The starting design was a 118-residue nanobody modelled against a cyclase. All structures and binding outcomes described here were computed, and none was measured.

Cyclase sequence: MTVEFERRTTLPTTPERAFDVSLDVDLHLESFKDSEESIVGGVTSGEMALGDTVTWRARHFGIWWTMTSTITEYERPHRFVDEQKKGPFKSFRHVHVFESLDDGSTLMIDSVEFAAPLGVLGRIAEKVALERYLPRLIELRNAELTRFFASPGGAA

Starting nanobody sequence: EVQLVESGGGLVQPGRSLTLSCAASGFTVSRHYMGWYRQAPGKQRELVAAIERDSTEYADSVKGRFTISRDNAKNSIYLQMNSLRPEDTALYYCARRGYSRYGVYYVWGQGTQVTVSS

Structure prediction before any mutation:
């Protein structure tokens, strides 16, 4: 069983800037500091590229989670995809699309598809929690990107 | 510890060439926006050239004369400066541009002086 959701965010910047900053692991860490997120493997600083991996360790629901993500598709400045290589999901795929708007801003489209681990009784509770929690995490990340690009020097 | 160390500055005559070097430690230059900036006496610091991934950019005043490059094995960036003019006289800085929740920030080297004088 897969769950899908989409979020659309307008960023006051170019697609090139939105693309490059979205792949920067340092800003990602700042966006998720409430979950005590850290990098324990792969790219430890700077921008990711095709085939790069990063292994995140974070605390959610009182439990430490480890997930290895990889960049599986990369078309600067329009699109990239990250997928779980190893972690708690059965599958996880996040498509990032960046489209120019007429006013010089960028429409960023996040499309997420995931499958939760098997488990009849745990599946129902986990499914409800994940279906509410993951979109909120994407919204938080996108709010941080919006804030970054609205700051001095961010849009440039 | 993140460090940037510039070298290669000096006094040269107009029309001559110089190569500036910037050795980085504590991070991988190929994963960051890296640039050369300069500040002449009484002027604001300005971008000269930058490199990020496979893209470069140059200030209009140096296009066709200066070339930025990167050597990943040496974790360094360079600025080849040809056809130097007195107007190129400045303190030249290597910088890494980074991103924080408060906007862009820079890590700067100490700078290397370039003086173009007859």
């Amino acid at each position: 069983m897969t769950v899908e959701f989409e979020r659309r965010t307008t960023l006051p910047t170019t697609p090139e800037r939105a693309f490059d900053v979205s792949l920067d692991v340092d800003l990602h860490l700042e966006s998720f500091k409430d979950s005590e997120e850290s990098i324990v493997g792969g790219v430890t600083s700077g921008e990711m590229a095709l085939g790069d991996t990063v292994t995140w360790r974070a605390r959610h629901f009182g439990i430490w989670w480890t997930m290895t993500s990889t960049i599986t598709e990369y078309e600067r400045p329009h699109r990239f995809v990250d997928e779980q290589k190893k972690g708690p999901f059965k599958s996880f795929r996040h498509v990032h699309v960046f489209e120019s708007l007429d006013d010089g801003s960028t429409l960023m489209i996040d499309s997420v598809e995931f499958a939760a681990p098997l488990g009849v009784l745990g599946r129902i509770a986990e499914k409800v929690a994940l279906e509410r929690y993951l979109p909120r995490l994407i919204e938080l990340r996108n709010a941080e990107l919006t804030r970054f690009f609205a700051s001095p020097g961010g849009a440039a | 510890e993140v460090q940037l160390v510039e070298s290669g500055g000096g006094l040269v005559q107009p029309g001559r060439s110089l190569t500036l070097s910037c050795a980085a430690s504590g991070f991988t230059v190929s994963r960051h926006y890296m640039g050369w900036y300069r500040q002449a006496p009484g002027k604001q610091r300005e971008l000269v050239a930058a490199i990020e991934r496979d893209s470069t950019e140059y200030a209009d005043s140096v296009k066709g004369r200066f070339t930025i490059s990167r050597d990943n094995a040496k974790n360094s960036i360079y600025l080849q400066m040809n056809s130097l003019r007195p107007e190129d006289t400045a303190l030249y800085y290597c910088a890494r541009r980074g991103y924080s929740r408060y906007g862009v920030y820079y890590v700067w080297g100490q700078g290397t002086q370039v003086t173009v004088s007859s």

Residues are numbered sequentially along each chain, not by an antibody scheme. In CDR1, binder R31 and H32 lay against the target loop around G46, with R31 forming a salt bridge to target D52. In CDR2, binder R53 paired with target D20 and E47, while binder E52 sat close to the same two acids. In CDR3, binder Y99 rested on target V21, D24 and F148, and binder R101 reached target E30 and E144.

## Round 1: H32S

The H32S form of the binder was predicted to grip the target less tightly than the starting design, which was retained. The histidine had rested against target G46, whereas the serine variant could not be placed reliably. Serine may be too small to support this loop contact.

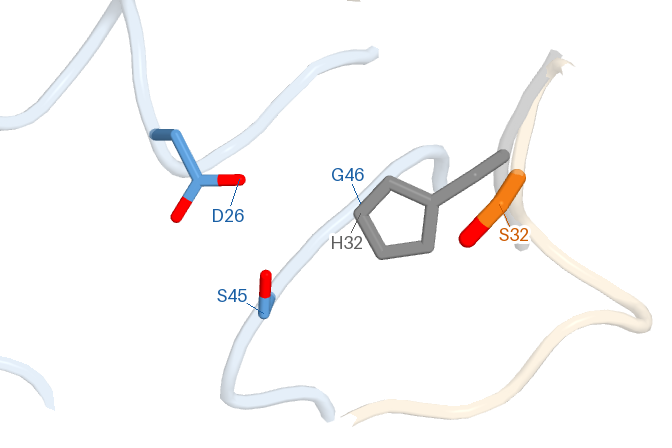
H32S laid onto the earlier pose, with the old side chain gray, the new one orange and target D26, S45 and G46 blue. The close-ups each come from a single predicted structure, whose polar contacts are dashed; the text follows the consensus of the predictions, so the two can differ.

## Round 2: E52H

With E52H in place, the binder was expected to bind far better, and this became the working design. Glutamate had held a negative charge beside target D20 and E47. Histidine lay against both and hydrogen-bonded to E47, suggesting that a polar partnership had replaced repulsion. Elsewhere, binder V104 gained contact with target F148, and binder R53 stopped packing against target Y74.

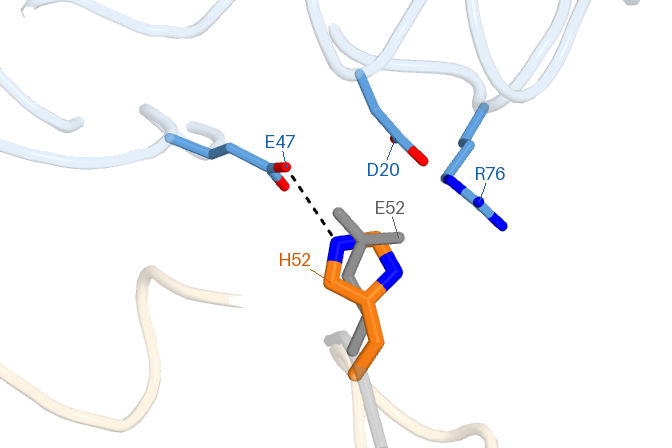
E52H beside target D20, E47 and R76.

## Round 3: H32Q/Y102H

According to the prediction, the H32Q/Y102H variant bound worse than the working design, and it was dropped. Binder H32 had contacted target S45 and G46 and hydrogen-bonded to S45; glutamine only grazed that loop. Binder position 102 stayed peripheral. A new salt bridge from binder R96 to target D26 apparently did not compensate, although neither substitution was tested alone.

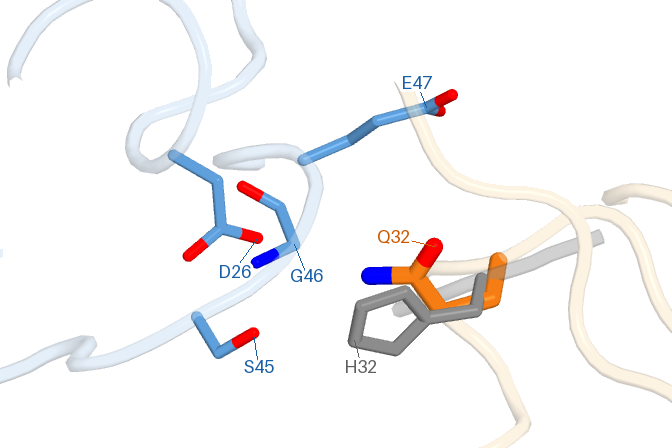
H32Q beside target D26, S45, G46 and E47.

## Round 4: H52A/S100N

Upon H52A/S100N, the complex was predicted to form far less readily, and neither substitution was kept. Alanine gave up the histidine's contacts with target D20 and E47. Binder N100 settled against target E30, but binder R101 lost its backbone hydrogen bond there. Emptying the histidine site was a likely cause, though the paired change left this unproven.

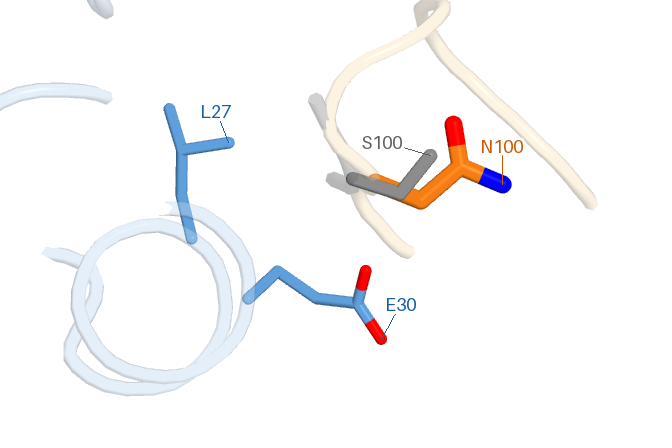
S100N beside target L27 and E30.

## Round 5: T28D/V104E

In the T28D/V104E variant, modelled recognition of the target was about the same, and the working design stood. Binder position 28 made no lasting contact as either residue. At binder position 104, glutamate exchanged valine's packing against target F148 and G153 for a salt bridge to target R17, possibly an even trade.

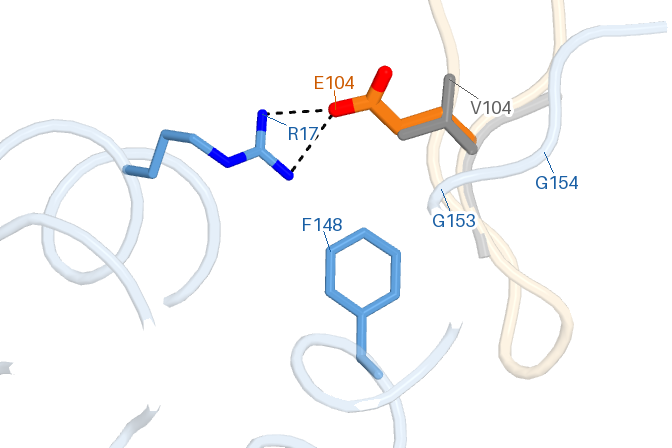
V104E beside target R17, F148, G153 and G154.

## Round 6: T28D/H52F

The T28D/H52F form was computed to hold the target far less tightly and was discarded. Phenylalanine still lay against target E47 but lost the hydrogen bond to it and the contact with target D20. Binder D28 again made no stable contact, so the likelier inference was that the acidic patch needed a polar group as well as a ring.

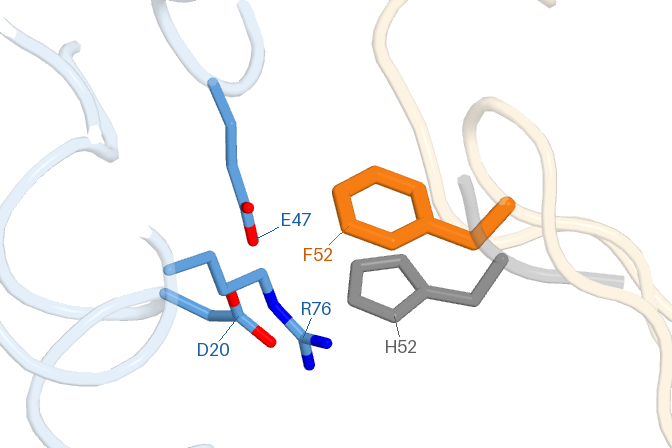
H52F beside target D20, E47 and R76.

## Round 7: F27S/V104L

With F27S/V104L in place, expected binding was essentially unchanged, and the pair was not adopted. Neither residue at binder position 27 engaged the target consistently. Leucine only brushed target F148 and G153, where valine had packed, while binder Y99 gained a hydrogen bond to target E47. Close packing at position 104 appeared dispensable.

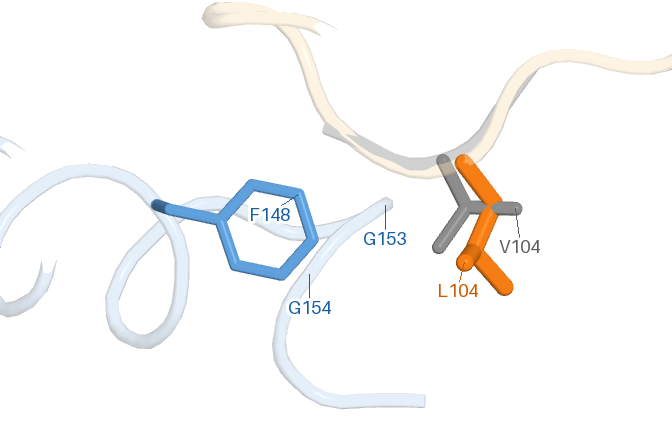
V104L beside target F148, G153 and G154.

## Round 8: H32Y/G98S

The prediction had H32Y/G98S binding better than the working design, and both substitutions were carried forward. Tyrosine kept the histidine's contacts with target S45 and G46, and added hydrogen bonds to target D26 and the G46 backbone. Its longer reach and hydroxyl plausibly suited this polar site. Binder position 98 had no persistent contact before or after, but an indirect contribution could not be excluded.

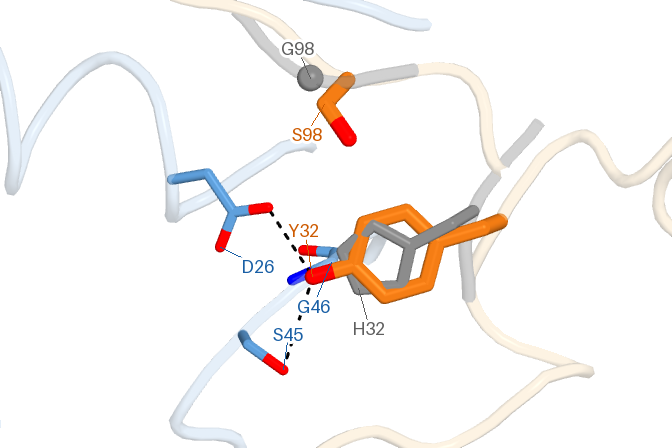
H32Y/G98S with target D26, S45 and G46.

## Round 9: V104E

Upon V104E, the modelled complex formed about as readily, and valine was retained. Glutamate preserved the main-chain hydrogen bond to target G153 and added a salt bridge to target R17. The bridge brought no evident benefit, perhaps because pairing the charges only repaid the cost of removing their water.

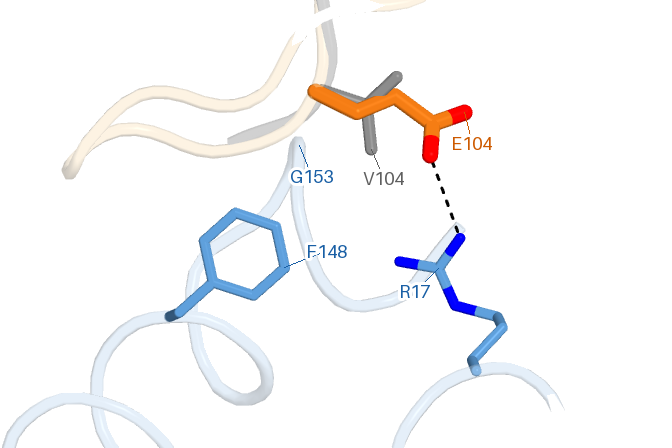
V104E beside target R17, F148 and G153.

## Round 10: R97Y/R101N

In the R97Y/R101N variant, predicted recognition was far poorer, and the pair was rejected. Binder R101 had made a backbone hydrogen bond with target E30, while binder R97 had no regular partner. The variant yielded no dependable pose, so the contacts could not explain the loss or assign it to either substitution.

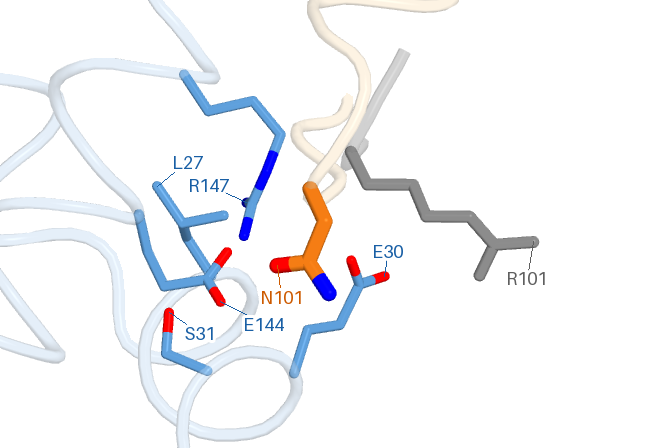
R101N with target L27, E30, S31, E144 and R147.

## Round 11: Y32F/G103P

The Y32F/G103P form was predicted to grip far less tightly and was set aside. Lacking the hydroxyl, phenylalanine stayed against target S45 and G46 but lost the tyrosine's hydrogen bonds. Proline, like the glycine before it, only skimmed the target, yet binder R101 and V104 lost backbone hydrogen bonds. Both the missing hydroxyl and a constrained CDR3 could have contributed.

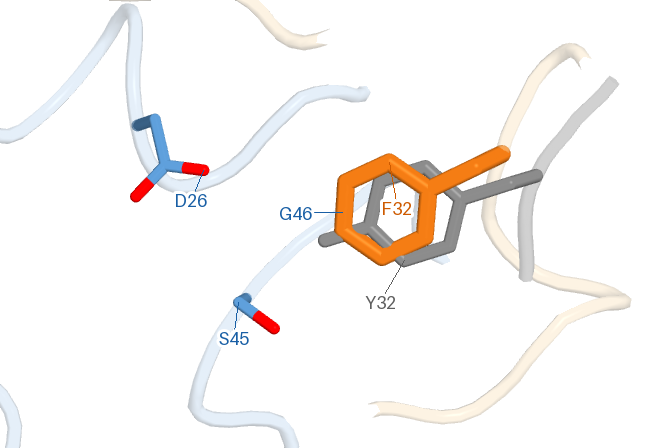
Y32F beside target D26, S45 and G46.

## Round 12: Y32H/Y99E

With Y32H/Y99E in place, the binder was expected to bind far worse, and both tyrosines were kept. Histidine retained only the contact with target G46. Glutamate formed a salt bridge to target R17 but gave up the ring's packing against target V21, D24 and F148. Either loss may have mattered, as may placing an acid near target D24.

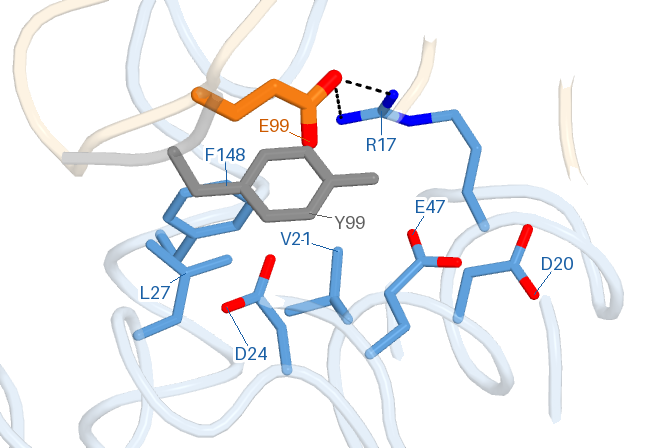
Y99E among target R17, D20, V21, D24 and F148.

## Round 13: T28D/Y99H

According to the prediction, T28D/Y99H bound better than the working design, which it replaced. Histidine kept a ring against target F148 and traded packing on target V21 and D24 for hydrogen bonds to target R17 and D24. Its ability to both donate and accept probably suited these oppositely charged neighbours. Binder position 28 still lacked a stable contact, although the two substitutions were not separated.

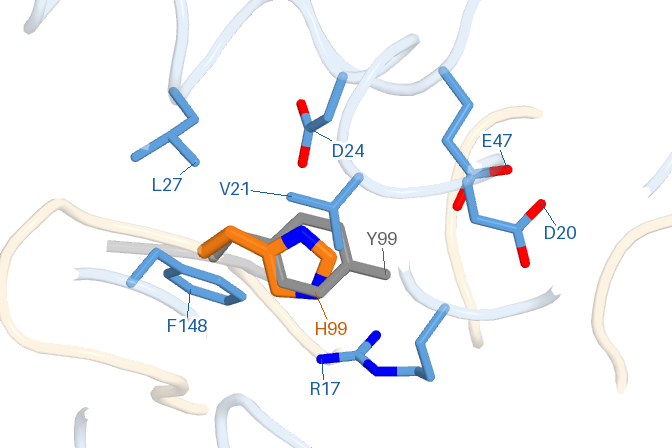
Y99H among target R17, D20, V21, D24 and F148.

## Round 14: R53Y

Upon R53Y, the complex was computed to form about as readily, and arginine stayed. It had provided a salt bridge to target E47 and hydrogen bonds to target Y74 and the M48 backbone. Tyrosine instead hydrogen-bonded to target D20 and E47 and leaned on target D20 and R76, apparently a comparable arrangement.

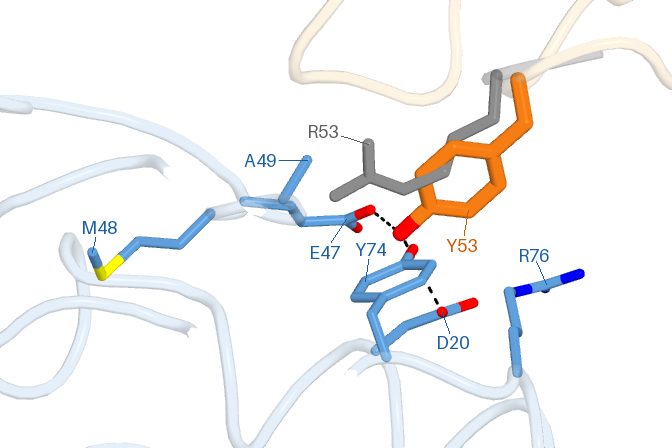
R53Y among target D20, E47, M48, Y74 and R76.

## Round 15: R31I

In the R31I variant, modelled recognition was far poorer, and the substitution was rejected. Arginine had lain along target V43 and G46, hydrogen-bonded to the backbone of target E47 and paired with target D52. No reliable pose emerged with isoleucine, whose short, uncharged side chain presumably could not replace that anchor.

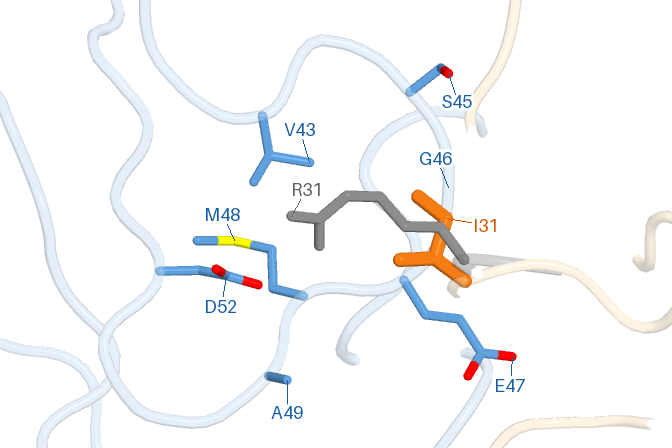
R31I laid onto the earlier pose, with target V43, G46, E47 and D52.

## The resulting design and the target's preferences

The best design came from round 13 and carried T28D/H32Y/E52H/G98S/Y99H. It was predicted to bind far better than the starting design, with a confidently modelled interface.

Final nanobody sequence: EVQLVESGGGLVQPGRSLTLSCAASGFDVSRYYMGWYRQAPGKQRELVAAIHRDSTEYADSVKGRFTISRDNAKNSIYLQMNSLRPEDTALYYCARRSHSRYGVYYVWGQGTQVTVSS

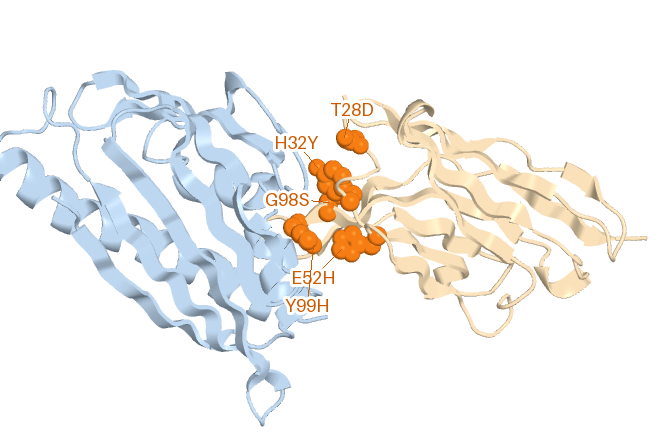
The whole final complex, with the target pale blue, the binder pale orange and side chains that differ from the start as orange spheres.

The predictions favored an interface carried by binder positions 31, 32, 52 and 99. Position 31 called for arginine, reaching along the target loop to its D52. The others suited rings able to hydrogen-bond: tyrosine at 32 for target D26, S45 and G46, histidine at 52 for target D20 and E47, and histidine at 99 for target R17, D24 and F148. Single substitutions supported binder R31 and H52, whereas the case for Y32 and H99 rested on paired changes.

Binder position 53 tolerated tyrosine and position 104 glutamate or leucine, and an added salt bridge did not guarantee a gain. The predictions argued against isoleucine at 31, a small residue at 32 and an acid at 52. Less directly, they also disfavored nonpolar residues at 52, phenylalanine at 32 combined with proline at 103, an acid at 99, and replacing binder R97 and R101 together.